A glutamate on a helix near the N-terminus of cytidine deaminase is the landmark of this binding site. The same helix carries several glycines and an alanine, which leave a shallow surface, and a short strand lies alongside. The binder is a nanobody that reaches the site with its CDR loops.

Target sequence: MKEEGLIGAAIEARLKAYAPHSKFKVGAALLTEDGRIFTGCNVENSSYGLSICAERVAVVKAVSEGCTRFTDLVLVADCEGICTPCGACRQVLFEFNQNMNITMLNLRGGKLEATVRELLPEAFELDH

Starting nanobody: QVQLVESGGGLVQAGGSLRLSCAASGFTFSDYYMAWFRRAPGKEREFVAAIGREPSVTFYTDSVKGRFTISRDHAKNTVSLQMNSLRPEDTAVYYCAAISLQYLVHEEERYDYWGQGTRVTVSA

Structure prediction before any mutation:
Amino acid sequence: MKEEGLIGAAIEARLKAYAPHSKFKVGAALLTEDGRIFTGCNVENSSYGLSICAERVAVVKAVSEGCTRFTDLVLVADCEGICTPCGACRQVLFEFNQNMNITMLNLRGGKLEATVRELLPEAFELDH
Amino acid sequence: QVQLVESGGGLVQAGGSLRLSCAASGFTFSDYYMAWFRRAPGKEREFVAAIGREPSVTFYTDSVKGRFTISRDHAKNTVSLQMNSLRPEDTAVYYCAAISLQYLVHEEERYDYWGQGTRVTVSA
Repeated sequence: MKEEGLIGAAIEARLKAYAPHSKFKVGAALLTEDGRIFTGCNVENSSYGLSICAERVAVVKAVSEGCTRFTDLVLVADCEGICTPCGACRQVLFEFNQNMNITMLNLRGGKLEATVRELLPEAFELDH
Repeated sequence: QVQLVESGGGLVQAGGSLRLSCAASGFTFSDYYMAWFRRAPGKEREFVAAIGREPSVTFYTDSVKGRFTISRDHAKNTVSLQMNSLRPEDTAVYYCAAISLQYLVHEEERYDYWGQGTRVTVSA
């Protein structure tokens, strides 16, 4: 039921994506340790380096509300393969919980599950 | 004043159908998951079904999947539960409830609003 709830939230969030250039819409649902859901959708910019991914939107919303302890993330996109976080977003997630569970769905029956550490095994750490 | 008013309960024979309705007022309906819970005699209240802002986003407890259908109408601020193939174990008081989209639908203690309930009795 936790997974179903996060998937539903991510699907609803995806519908709000601002992606006029690529038409590629991503939704994210982030679960905090105290049971709150923060959603995000991607926000494209004509300068693609200024675009903000769905999962990062969810993270910054949660942090702006004082929540920094995350346990689960669901990502959804309508694509043939599995859409995974880019390296920069993997590093953003790693900052908060390298053991966070990430479920990635392509809305066509495809599913990939991994932890942040599994997606970014050589992450940058300032306290090294 | 927030109100959730259930209707449509009653007595029905096993195998029959019943449609519950819940009228909502006093809050922004589209900011909430809407849900049905039930309490059978001598048992704890349990989750039955919920629906998100998007009608295709639905949740059901396993014992009602394929028999019950939840729906909502944003224009009328109503949520409904179509109950088919009813069984004696479906006998309960059914409660309409609302939870912020920010929480998981099964977290009963986080529901902001509850109706008074409508009784459903399924005779053998």

Numbering is sequential along each chain and follows no antibody scheme. All structures and effects on binding are a prediction model's presumably reasonable guesses, and none has been measured. Each design makes one replacement in the running best, initially the starting nanobody.

## Design 1: Y33S

Binder Y33, in CDR1, only grazes target G5 and A9. There is reason to expect that Y33S makes binding weaker. The variant cannot be placed on the target with confidence, so its contacts offer no explanation. Perhaps the aromatic ring supports the neighbouring loops.

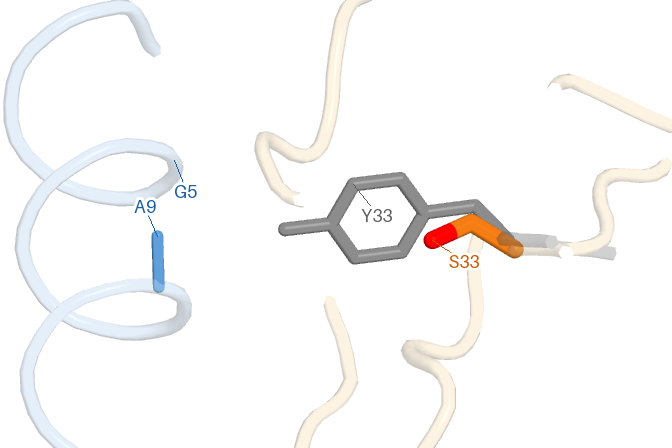
Y33S laid onto the earlier design's pose, with the old side chain gray, the new one orange, and target G5 and A9 blue. Each close-up shows one of several predicted models, with close polar atoms joined by dashes; the text counts only contacts that most of the models share.

## Design 2: E54R

Binder E54, in CDR2, makes a backbone hydrogen bond to target E12, the landmark glutamate, and rests against E12 and L15. Computationally, the binder carrying E54R compares very unfavorably with the running best. No reliable pose emerges, so we can only suspect that the longer, oppositely charged arginine fits this spot poorly.

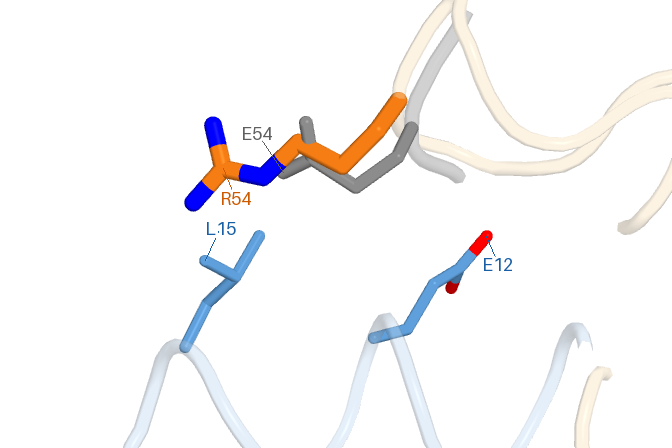
E54R with target E12 and L15.

## Design 3: L101P

Binder L101, in CDR3, makes only faint contact with target E12 and I37. With L101P, the binder is predicted to end up binding far better, and this design becomes the running best.

P101 itself merely brushes target I37, and the main changes lie elsewhere. Binder Y33 now hydrogen-bonds to target E12 and packs against it, while binder R53 forms a salt bridge with the same glutamate. In exchange, binder V57 loses its packing against E12, and binder Q102 its hydrogen bond to target R36. Removing the bulky leucine probably lets CDR1 and CDR2 settle around E12.

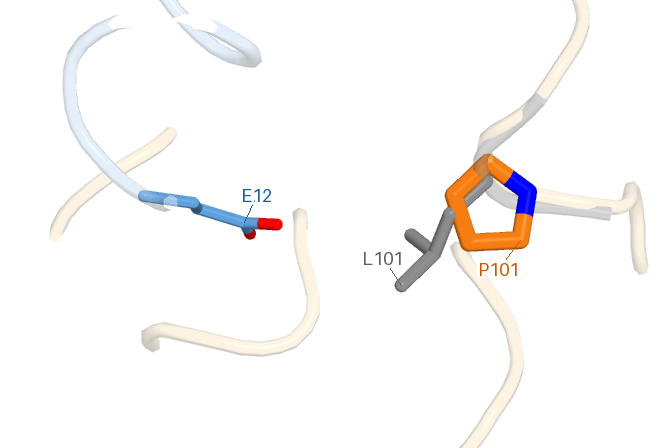
L101P with target E12.

## Design 4: Y33V

With P101 in place, binder Y33 meets target E12 through both packing and a hydrogen bond. The sequence containing Y33V is predicted to bind much more loosely. V33 keeps no stable contact with the target, presumably because valine is too short to reach and has no hydroxyl to offer the carboxylate.

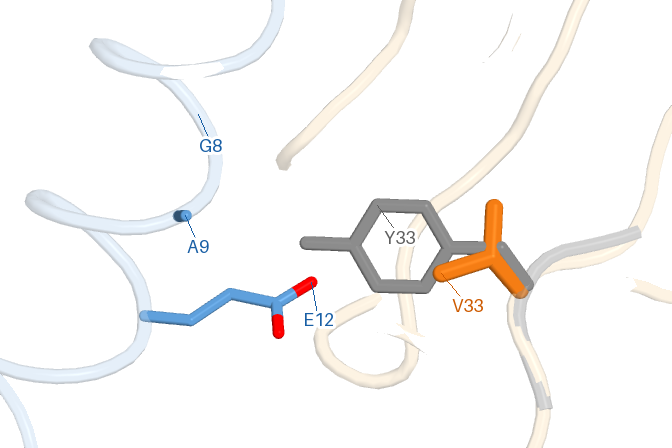
Y33V with target G8, A9 and E12.

## Design 5: P101G

Binder P101 lies just within reach of target I37. P101G can be expected to weaken binding. Glycine keeps the same faint contact, so the contacts do not explain the difference. A plausible cause is flexibility: glycine allows many backbone conformations, which makes a loop more costly to order on binding.

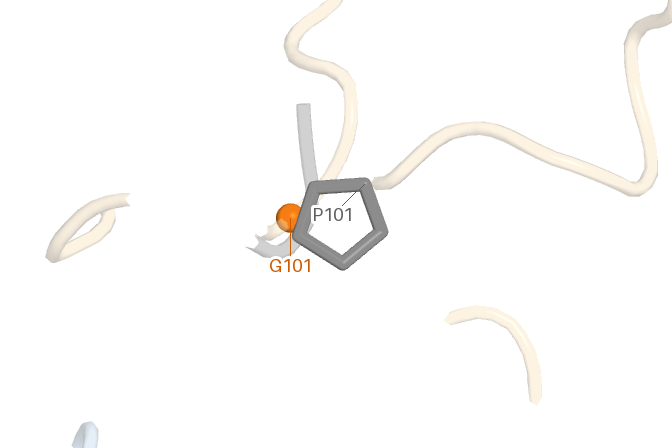
P101G, with no target residue close enough to be drawn.

## Design 6: Y33N

This replacement puts a small amide where binder Y33 lies against target E12 and hydrogen-bonds to it. In the computation, the binder carrying Y33N compares unfavorably with the running best. N33 scarcely reaches E12. Asparagine can donate hydrogen bonds, but that seems of little use without the length of tyrosine.

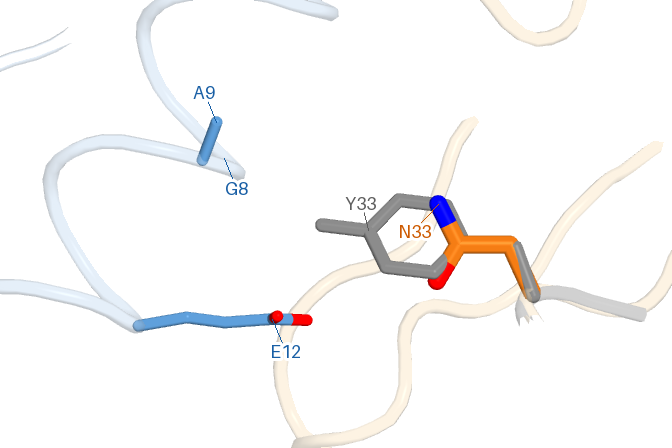
Y33N with target G8, A9 and E12.

## Design 7: F59N

Binder F59, in CDR2, covers target E4 and G5 near the start of the helix. As for F59N, the modelled binder ends up binding worse. N59 still meets E4 but loses G5. Glycine leaves the helix backbone exposed, and a broad, flat ring probably covers that surface better than a small polar group does.

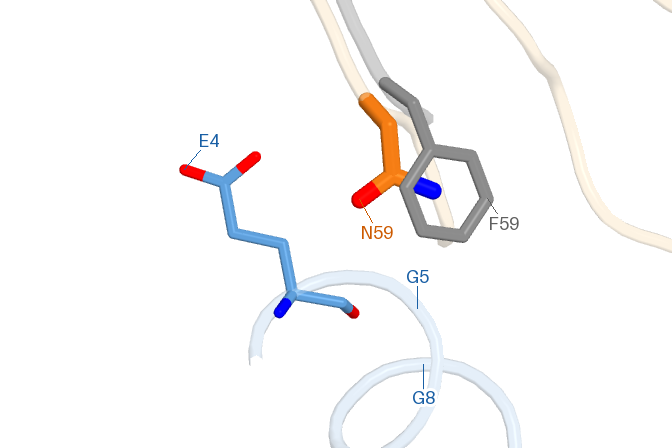
F59N with target E4, G5 and G8.

## Design 8: Y33F

Binder Y33 presents a ring and a hydroxyl to target E12, and Y33F removes only the hydroxyl. The resulting sequence is predicted to bind more loosely. F33 still packs against E12, but the hydrogen bond is gone. New packing of binder F59 against target G8, and of binder L104 against target L6, apparently fails to make up for it.

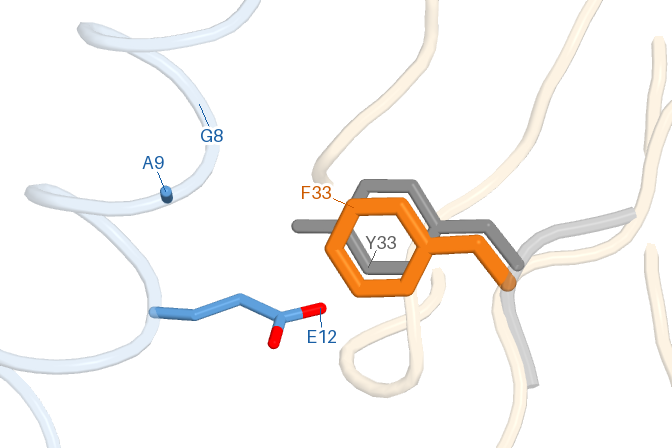
Y33F with target G8, A9 and E12.

## Design 9: E54D

E54D keeps the charge but shortens binder E54, which lies against target E12 and L15 and has a backbone hydrogen bond to E12. There is reason to expect weaker binding from this replacement. D54 retains all these contacts, and binder Q102 even regains its hydrogen bond to target R36. The contacts therefore leave the result unexplained, though the shorter side chain may pack less snugly.

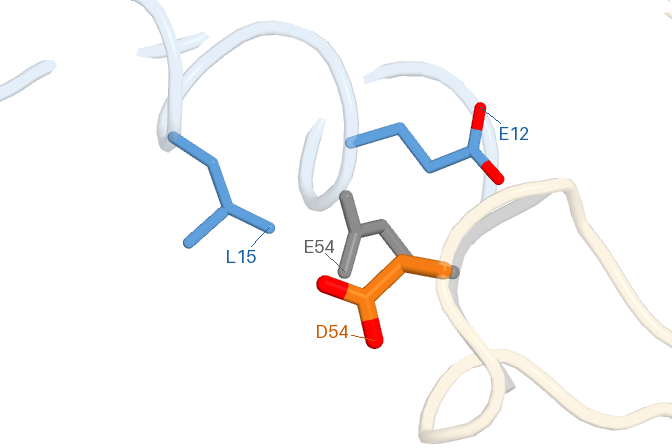
E54D with target E12 and L15.

## Design 10: R110S

Binder R110, in CDR3, hydrogen-bonds to the backbone of target D34, in the loop before the strand. Computationally, the binder carrying R110S binds less favorably than the running best. S110 has no lasting contact with the target. Serine is probably too short to span the gap that arginine bridges.

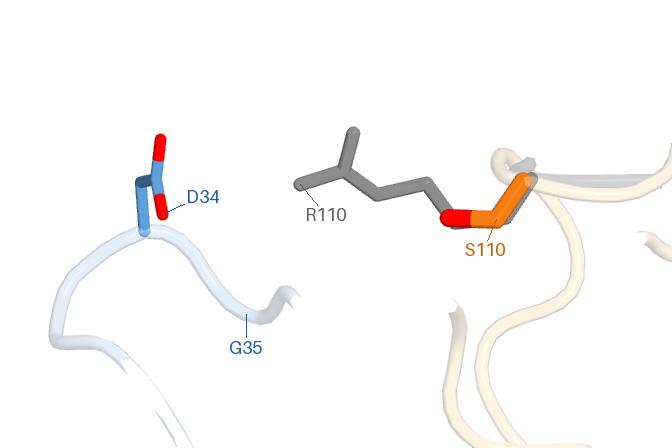
R110S with target D34 and G35.

## Design 11: R53L

Binder R53, in CDR2, has a backbone hydrogen bond and a salt bridge with target E12, and it also sits near the positive charge of target K16. With R53L, the binder ends up binding better in the prediction. This design, which retains P101, becomes the running best.

L53 keeps the backbone hydrogen bond and packs against E12. Binder V57 shifts its packing from target I11 back to E12, and binder L104 loses its packing against target G5. Relief of the repulsion from K16, together with the new packing, likely outweighs the lost salt bridge. Surface salt bridges often contribute little, because water competes for both charges.

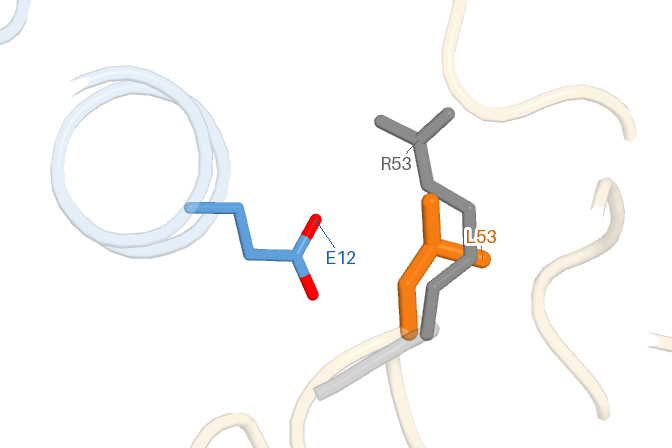
R53L with target E12.

## Design 12: R110S

In the new running best, binder R110 still hydrogen-bonds to the backbone of target D34. The sequence containing R110S is expected to hold the target more loosely. Serine again finds no steady partner, which suggests that the reach of arginine matters with either residue at binder position 53.

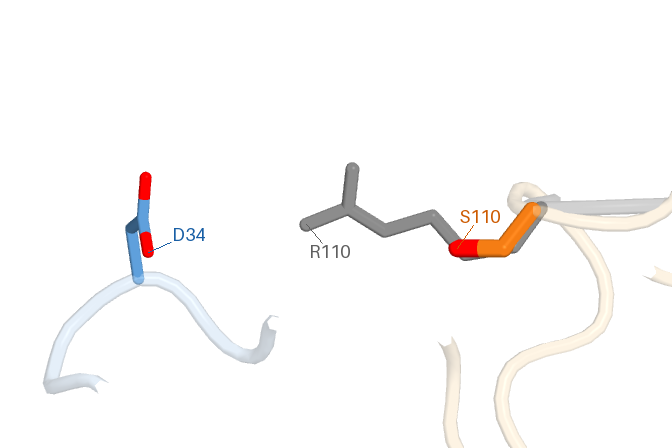
R110S with target D34.

## Design 13: P101A

Binder P101 still only skims target I37. There is reason to expect that P101A makes binding neither stronger nor weaker, and the running best keeps its proline.

A101 has the same light contact, while binder Y103 gains packing against target G35, and binder L104 against target G5. The proline ring thus seems dispensable. Taken together, the variants suggest that this position suits a residue smaller than leucine and less flexible than glycine.

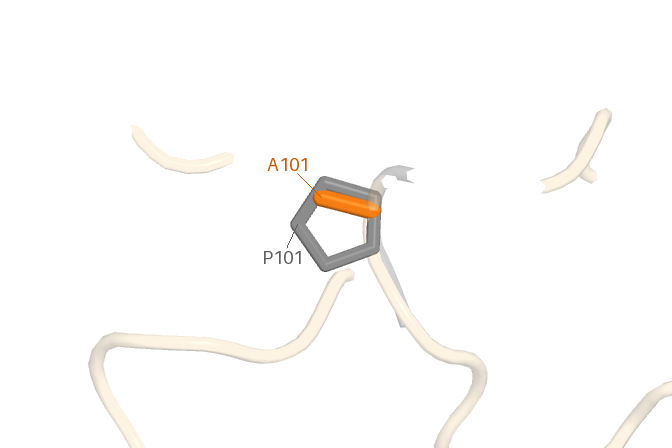
P101A, with no target residue near enough to be shown.

## Design 14: E54D

Now next to L53, binder E54 keeps its backbone hydrogen bond to target E12 and its packing against E12 and L15. The binder carrying E54D is computed to bind far less favorably than the running best. D54 makes the same contacts, so once more they do not account for the loss. The exact length of glutamate may matter more with leucine as its neighbour.

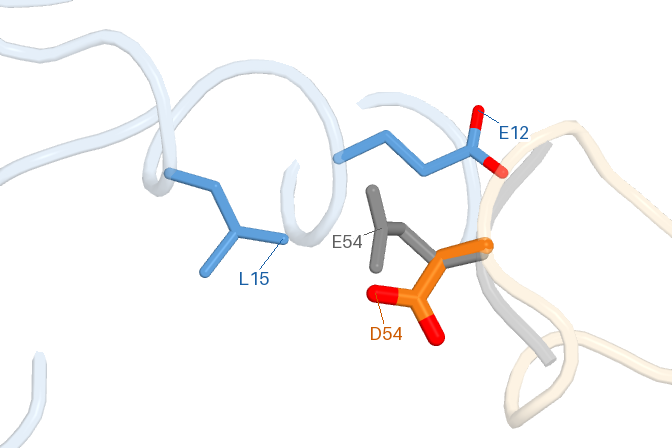
E54D with target E12 and L15.

## Design 15: Y33F

Binder Y33 continues to lie against target E12 and donate a hydrogen bond to it. As for Y33F, the binder is predicted to end up binding far worse. The ring stays against E12, and the hydrogen bond disappears. The penalty may be larger than in design 8 because E12 no longer has binder R53 as another polar partner.

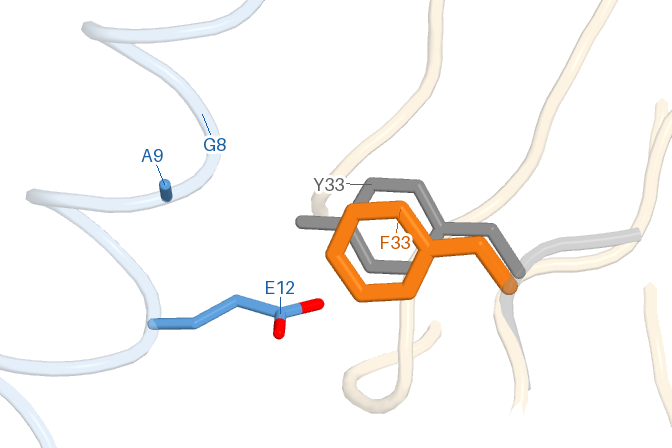
Y33F with target G8, A9 and E12.

## What the target wants

The best design overall is design 11, which carries L101P and R53L. It is predicted to bind far better than the starting nanobody, and its interface is modelled with moderate confidence.

Final nanobody: QVQLVESGGGLVQAGGSLRLSCAASGFTFSDYYMAWFRRAPGKEREFVAAIGLEPSVTFYTDSVKGRFTISRDHAKNTVSLQMNSLRPEDTAVYYCAAISPQYLVHEEERYDYWGQGTRVTVSA

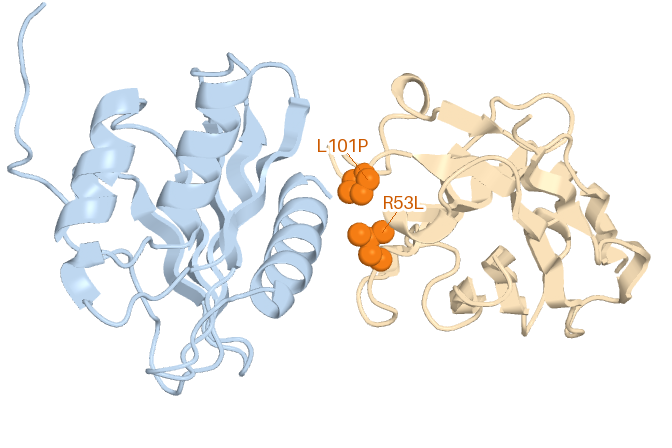
The whole final complex, with the target pale blue, the binder pale orange, and the side chains changed by R53L and L101P as orange spheres.

The predictions favor a binder built around target E12. At binder position 33 they favor tyrosine, for both its ring and its hydroxyl. At 53, near target K16, they prefer leucine to a positively charged arginine, and at 54 they prefer glutamate to aspartate or arginine. Position 101 hardly meets the target, yet does best with a compact residue, proline or alanine.

Farther out, they favor the aromatic ring of binder F59 over target E4 and G5, and a long hydrogen-bond donor, binder R110, reaching the backbone of target D34. Binder V57 lies on the helix, while binder Q102, Y103, L104 and H106 contact the target's strand and N-terminus, but these positions are not varied, so their preferences remain unknown.

The predictions argue against shortening the side chains at binder positions 33, 54, 59 and 110, against leucine or glycine at 101, and against keeping a salt bridge to target E12 when it also brings a positive charge close to target K16.